# Reading a nanobody interface on a viral sporulation initiation factor

The binder covers a largely helical surface of a viral sporulation initiation factor, where aromatic and aliphatic side chains lie among charged ones. The binder is a 123-residue nanobody (VHH), numbered sequentially rather than by an antibody scheme.

Target sequence: MEKRIREELFNLGILSNRKGYAYIVDIMSNLDSALAIDGEIKKVAEKYGKSKDSIGSAVRNAVKTANHSLEVWKNYDCLTIKGFLTTMYYRTREESANE

Starting nanobody: QVQLQESGGGLVQAGGSLRLSCAASGRTEGIGATGWFRQAPGKEREFVTAIGYTGGRTNYADSVKGRFTISRDNAKNTAYLQMNSLKPEDTAVYYCAGNPKLVSRREEEYDYWGQGTQVTVSS

Predicted starting complex, target first:
């Protein structure tokens, strides 16, 4: 699963040198359900010694600084961090089901 | 934690069209796939069609291929079933269902269910 998440981040143009990159990988690699996103953000915040808001801001900044002219962004809900992460959750799991 | 509400059912003549809606509320991020099932009088409930969260995965029962189209609008948390070229054999109660995982034909994979909407196709 982590490999698919890193591939999705590459296709989105989200740069690996952003703080939010590592947070997204950690959040997404441990999910068994999209309903668990808020809880996983809390666990990642504890792991890095940060607040949930700091994790969220870093994720939002990583998303904001990506090249949104890439076609893959048409498939994403970017209004909220939860919408972005939910979309990534299902895209990476739906791609996995092709195998 | 998720509620589903069907609408758009009714009486229509053979060859006609209907559009069903499935409005989702609550924690809609938990709906990885939305499906339609139907149950005719005296028959077992059967799979009609399903669509994945991203819209890129669809599945249709052979009996409805080319006549029915499933779509979704995540901004409205709503899935649609466009039913064209309706036949008397399409008469059934239509159920919207939500699967927390991926598209499946198996009704036991679906955790969330609406109350159903009646579709009646007269000859």
């Amino acid at each position: 699963m982590e490999k698919r998440i890193r591939e999705e981040l590459f296709n989105l143009g989200i740069l690996s040198n952003r703080k939010g990159y590592a947070y997204i990988v950690d959040i997404m690699s441990n999910l068994d359900s999209a309903l668990a996103i808020d809880g996983e953000i809390k666990k990642v915040a504890e792991k890095y010694g940060k607040s949930k808001d700091s994790i969220g801001s870093a994720v939002r900044n990583a998303v904001k600084t990506a090249n949104h002219s890439l076609e893959v962004w048409k498939n994403y809900d970017c209004l909220t961090i939860k919408g972005f992460l939910t979309t990534m959750y299902y895209r990476t799991r739906e791609e996995s089901a092709n195998e | 934690q998720v509620q589903l509400q069907e609408s758009g059912g009714g009486l229509v003549q053979a060859g006609g069209s209907l559009r069903l809606s499935c409005a989702a509320s609550g924690r809609t991020e938990g709906i990885g796939a939305t499906g339609w099932f139907r149950q005719a009088p005296g028959k077992e409930r059967e799979f009609v069609t399903a669509i994945g969260y991203t819209g890129g995965r669809t599945n249709y029962a052979d009996s409805v291929k080319g006549r029915f189209t499933i779509s979704r609008d995540n901004a409205k948390n709503t899935a649609y079933l466009q039913m064209n070229s309706l036949k008397p054999e399409d008469t059934a109660v239509y159920y919207c269902a939500g699967n927390p995982k991926l598209v499946s034909r198996r009704e036991e994979e679906y955790d969330y269910w609406g109350q159903g909407t009646q579709v009646t196709v007269s000859s």

At the start, the nanobody's CDR1 meets target A34, L35, K82, T86 and Y90. CDR2 lies along the target helix from T86 to N98, and L102 in CDR3 leans on target E94. All structures and binding changes here are a computer model's predictions, with nothing measured. Each mutant is made from, and compared with, the best design so far.

## 1. Y53→L

With Y53→L in CDR2, the modelled interaction gets much weaker. The tyrosine rests against target T86, T87 and Y90, and its backbone hydrogen-bonds to E94. The mutant has no reliable docking position, perhaps because leucine cannot cover what the flat ring does.

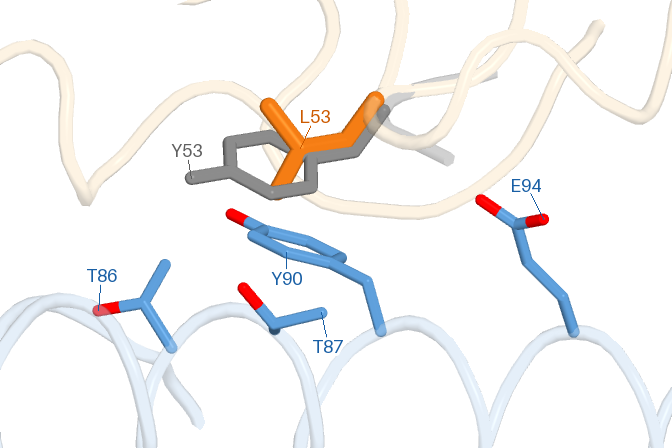
Y53→L overlaid on the earlier pose, with the old side chain gray, the new one orange and target T86, T87, Y90 and E94 blue. In every panel, a dashed line is a polar contact in that particular model; the text goes by what most predictions agree on, which may be fewer bonds.

## 2. E29→T/Y53→N/T54→Y

E29→T/Y53→N/T54→Y comes out far behind in the prediction. Besides Y53, it replaces E29, which forms a salt bridge with target K82, and T54, which hydrogen-bonds to target E94. The complex becomes uncertain, and the blame cannot be divided among the three.

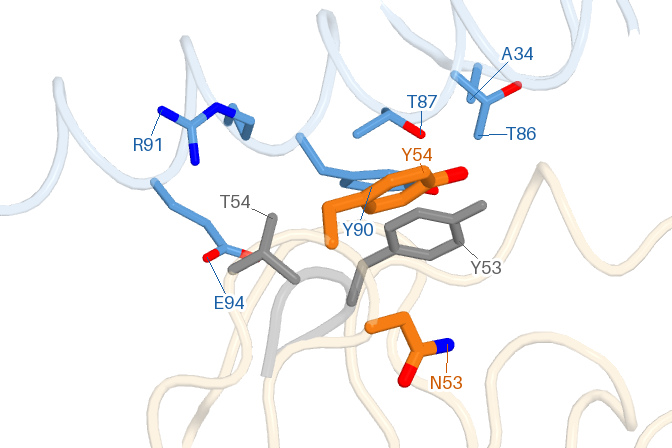
T54→Y and Y53→N overlaid on the earlier pose, near target T86, T87, Y90, R91 and E94.

## 3. R57→Y

The CDR2 mutant R57→Y is predicted to bind more tightly. Arginine lies against target E94 and hydrogen-bonds to N98. Tyrosine gives up that bond but rests on both residues, so broad ring contact may be worth more here than a positive charge. This becomes the best design so far.

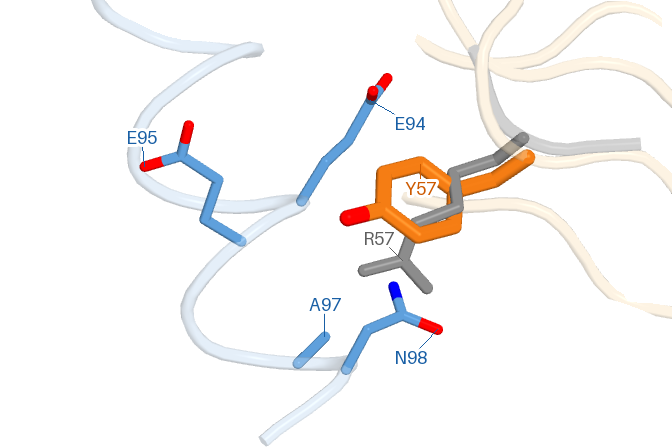
R57→Y beside target E94, E95, A97 and N98.

## 4. Y53→P

Y53→P makes the modelled interaction much weaker, with no dependable binding arrangement. Proline lacks the aromatic surface that meets target T86, T87 and Y90, and it could also distort the backbone that bonds to E94.

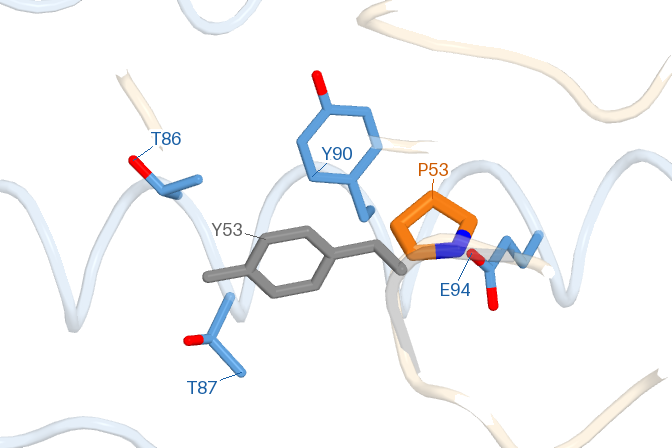
Y53→P overlaid on the earlier pose, with target T86, T87, Y90 and E94.

## 5. R27→Y

In CDR1, R27→Y is predicted to bind far more weakly. Arginine contacts target L35 and hydrogen-bonds to its backbone. The mutant cannot be placed with confidence, possibly because a rigid ring fits this edge less easily than a flexible chain.

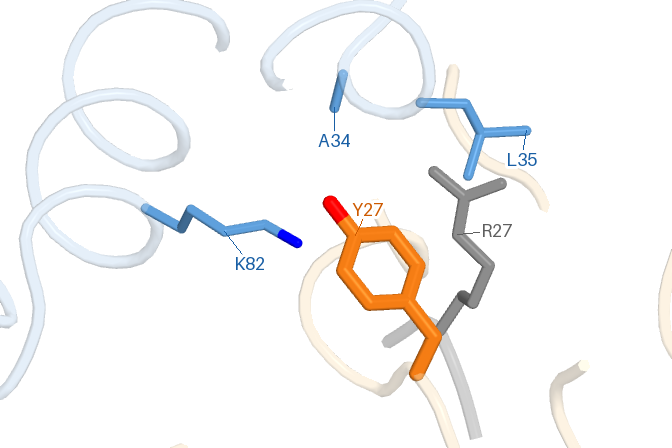
R27→Y near target A34, L35 and K82.

## 6. Y112→F

Y112→F, which removes a hydroxyl in CDR3, comes out behind in the prediction. Tyrosine only grazes target L35, and phenylalanine makes no lasting contact. So small a difference does not really explain the loss.

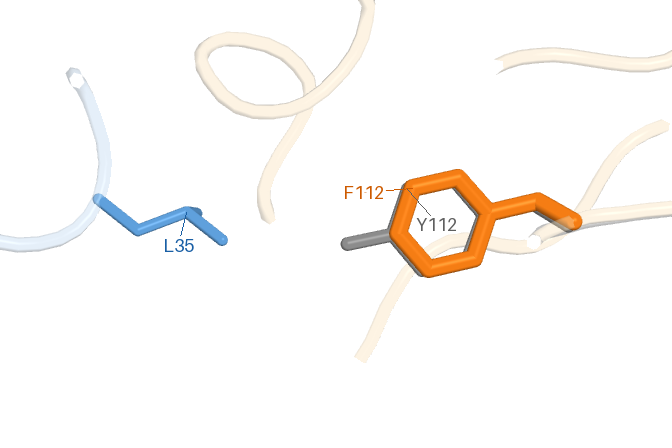
Y112→F with target L35.

## 7. P100→S

P100→S in CDR3 leaves predicted binding about the same. Proline brushes target S33, L35 and Y90, while serine brushes only Y90, and binder E29 loses touch with target A34. These contacts seem to count for little, and proline stays.

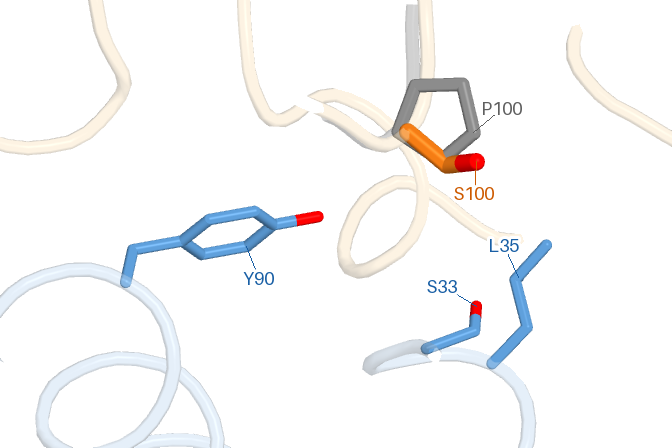
P100→S near target S33, L35 and Y90.

## 8. Y53→Q

The modelled interaction gets much weaker with Y53→Q, and no convincing complex emerges. Glutamine can hydrogen-bond, but it probably cannot replace the ring's contact with target T86, T87 and Y90.

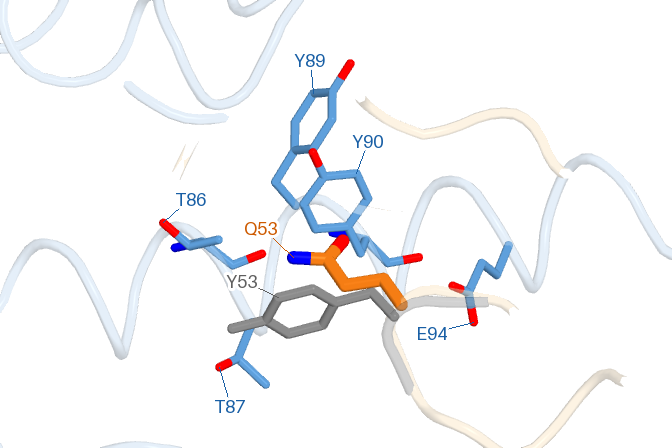
Y53→Q overlaid on the earlier pose, among target T86, T87, Y89, Y90 and E94.

## 9. E29→Y

E29→Y falls far behind in the prediction. Glutamate fits against target A34, L35 and T86, pairs with K82 and makes a backbone hydrogen bond to Y90. Neutral tyrosine cannot form the salt bridge, which may be part of why the docking becomes unreliable.

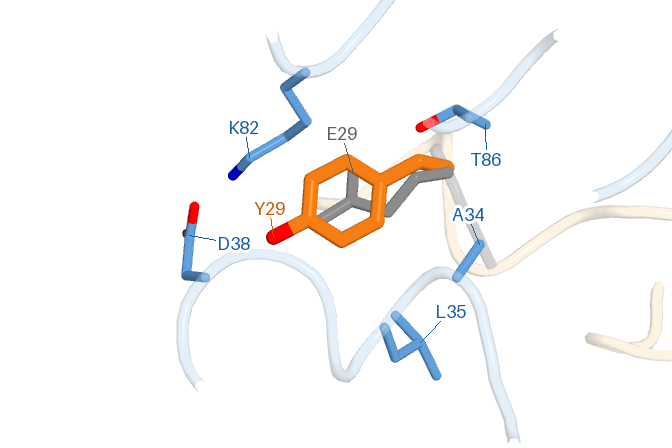
E29→Y overlaid on the earlier pose, with target A34, L35, D38, K82 and T86.

## 10. G32→L

G32→L in CDR1 is predicted to bind much more weakly. The glycine backbone hydrogen-bonds to target Y90, and so close an approach probably leaves little room for a side chain. With leucine, the nanobody's position is unresolved.

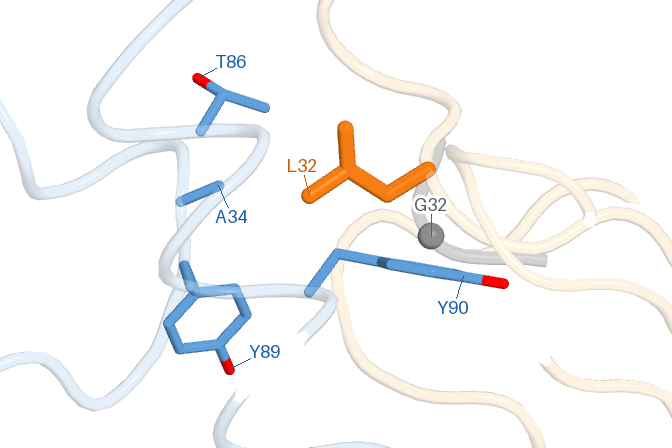
G32→L near target A34, T86, Y89 and Y90.

## 11. G52→K

With G52→K in CDR2, the modelled interaction weakens sharply. Glycine only just reaches target E94. Lysine might look like a partner for that acid, but no trustworthy complex results, perhaps because it crowds the loop beside binder Y53.

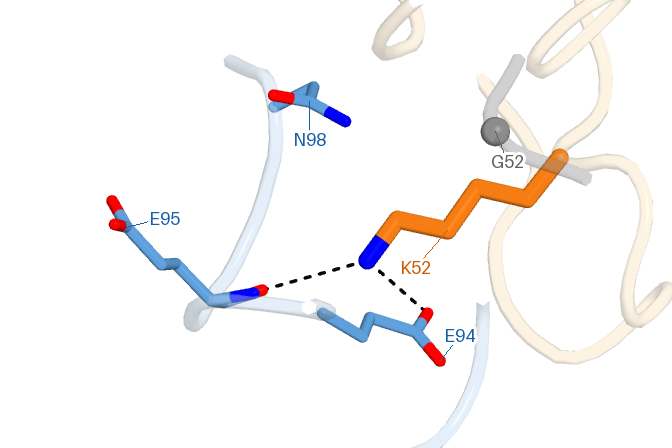
G52→K near target E94, E95 and N98.

## 12. G30→S/G32→A/Y53→I

G30→S/G32→A/Y53→I comes out far behind in the prediction, without a settled binding position. G30 skims target L35 and Y90, while G32 and Y53 both engage Y90 directly. Lost ring contact or a stiffer CDR1 could be responsible, but this mutant cannot separate them.

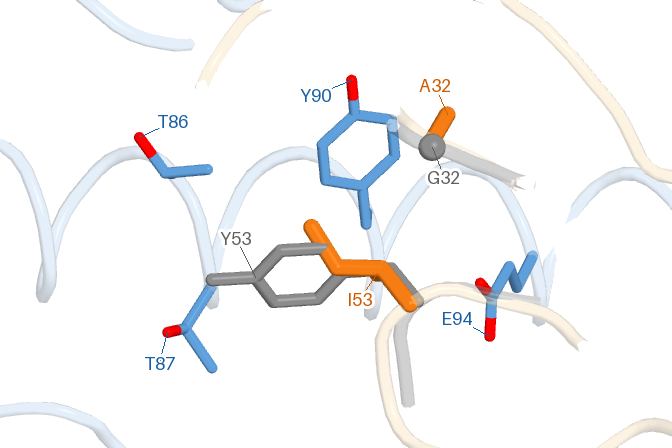
Y53→I and G32→A overlaid on the earlier pose, with target T86, T87, Y90 and E94.

## 13. P100→M

P100→M is predicted to bind more weakly. Methionine settles against target L35, which proline only brushes, yet that fuller contact brings no net gain. Since serine is tolerated, the longer side chain is a likelier culprit than the loss of proline's rigidity.

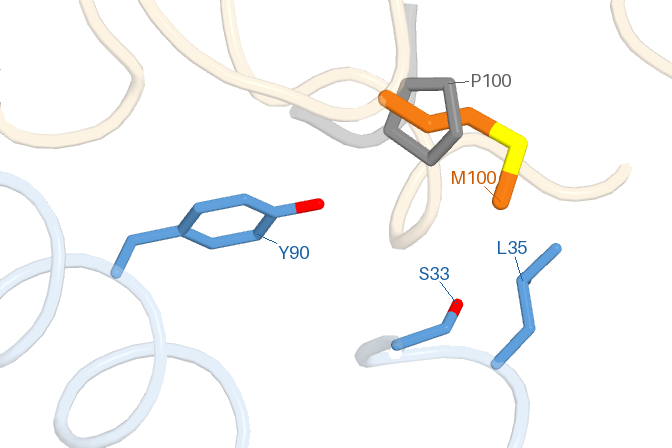
P100→M beside target S33, L35 and Y90.

## 14. R27→Q/I31→L/S104→T

The modelled interaction gets stronger with R27→Q/I31→L/S104→T. Glutamine stays against target L35 but loses the hydrogen bond to its backbone. Residue 31 still just grazes target Y90, and residue 104 in CDR3 still has no consistent contact.

R27 sat near the like-charged target K82 in the starting design, so a neutral, flexible replacement may ease repulsion. No replacement can be credited alone, though, and all three join the best design so far.

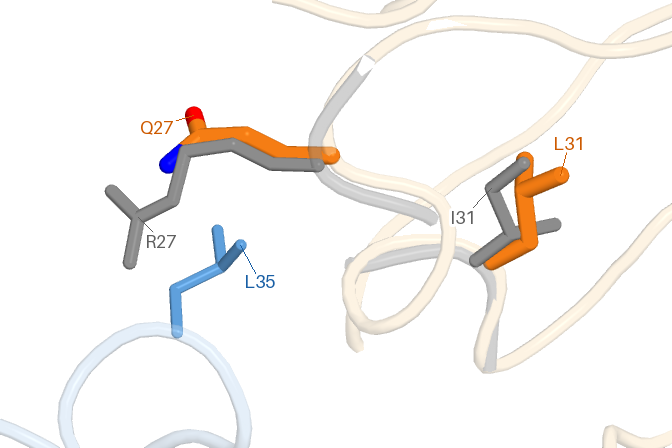
R27→Q and I31→L with target L35.

## 15. G56→N

G56→N in CDR2 comes out ahead in the prediction and is carried forward. Glycine makes no regular contact, whereas asparagine lightly touches target R91. A polar amide is a reasonable neighbor for arginine, but this faint contact hardly explains the gain.

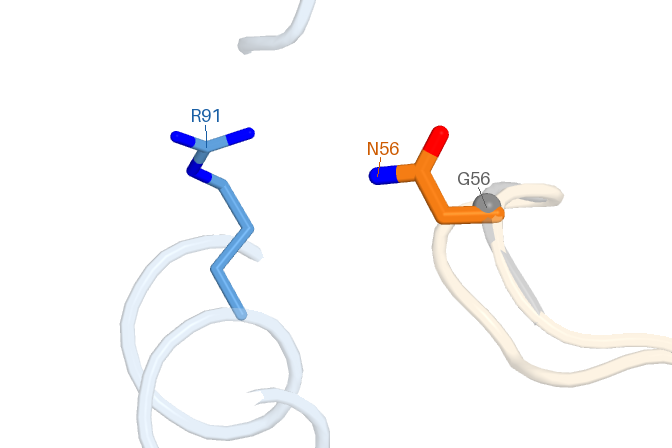
G56→N beside target R91.

## 16. Q27→R/E29→F/L31→I

Q27→R/E29→F/L31→I is predicted to bind far more weakly. Phenylalanine lies against target K82 and T86, but loses the salt bridge, the backbone bond to Y90 and the contacts with A34 and L35. The restored R27 only brushes target L35, residue 31 still grazes Y90, and binder P100 gains contact with L35. Losing glutamate is a plausible cause, although the two reversions may contribute.

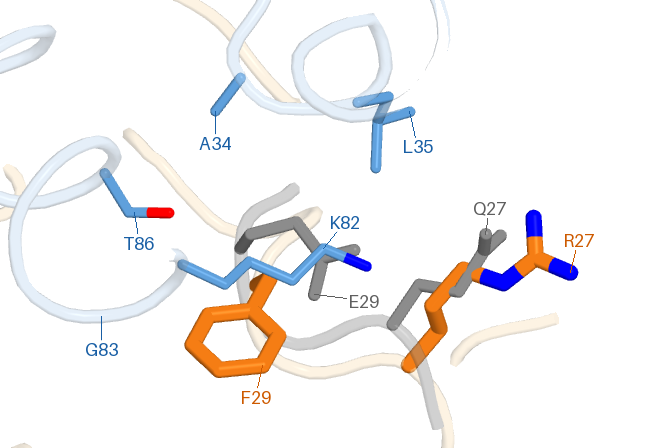
E29→F and Q27→R near target A34, L35, K82, G83 and T86.

## 17. T54→Y

T54→Y on its own makes the modelled interaction much weaker. Threonine nestles among target Y90, R91 and E94, hydrogen-bonding to E94 through both backbone and side chain. Tyrosine's hydroxyl sits much farther out on a bulky ring, which may be why no credible fit is found.

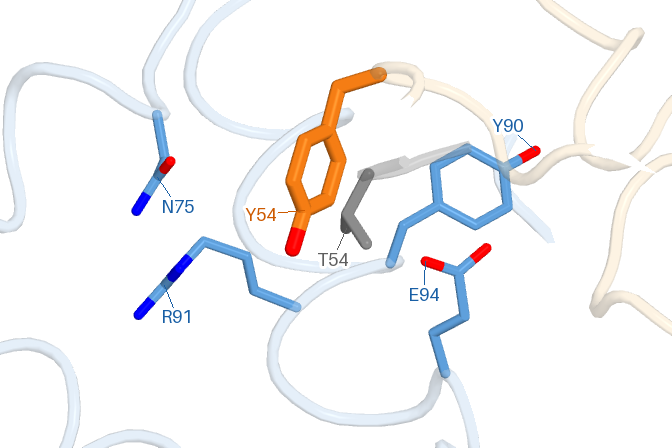
T54→Y near target N75, Y90, R91 and E94.

## 18. E29→W

E29→W comes out behind in the prediction. Tryptophan contacts target A34, L35 and K82 and keeps the backbone bond to Y90, but loses T86 and the salt bridge. The drop is milder than with tyrosine, so bulk alone is an unlikely explanation. Every replacement tried here removes the negative charge.

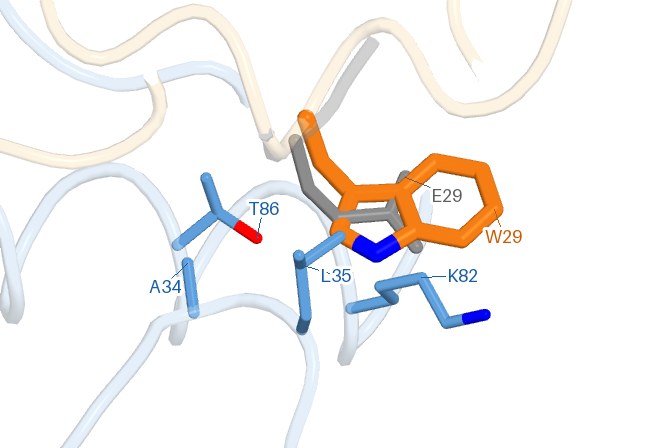
E29→W with target A34, L35, K82 and T86.

## The best design overall

Mutant 15 is the best overall, carrying R27→Q/I31→L/G56→N/R57→Y/S104→T. It is predicted to bind much more tightly than the starting nanobody, and its interface is modelled with confidence. In this complex, binder P100 also makes a backbone hydrogen bond to target Y90, and L102 rests against target R93 and E94.

Final nanobody: QVQLQESGGGLVQAGGSLRLSCAASGQTEGLGATGWFRQAPGKEREFVTAIGYTGNYTNYADSVKGRFTISRDNAKNTAYLQMNSLKPEDTAVYYCAGNPKLVTRREEEYDYWGQGTQVTVSS

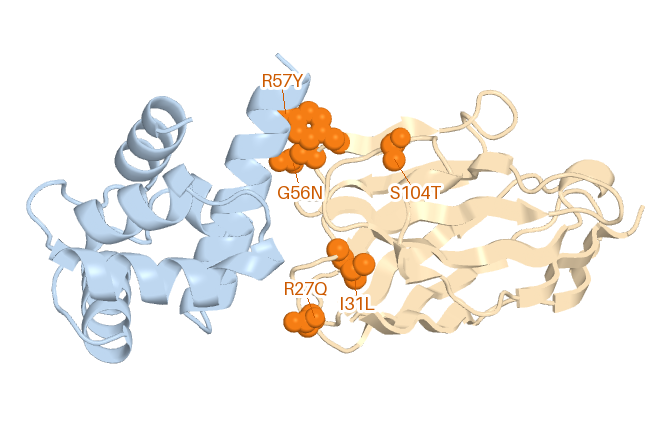
The whole final complex, with the target pale blue, the binder pale orange and side chains that differ from the start as orange spheres.

## What this target wants

The predictions favor a binder built around target Y90 and E94, with a charge partner for K82. That means tyrosine at binder position 53 across target T86, T87 and Y90, a small hydrogen-bonding threonine at 54 for E94, and glutamate at 29 for K82. Glycine is preferred at 32 and 52, though few alternatives are tested.

At the rim, the predictions favor tyrosine at 57 against target E94 and N98, asparagine at 56 near R91, and tyrosine over phenylalanine at 112. Glutamine at 27, beside target L35, is supported only together with L31 and T104.

They argue against losing the ring at 53, putting aromatics at 27, 29 or 54, adding large side chains at 32 or 52, and using methionine at 100 to reach target L35.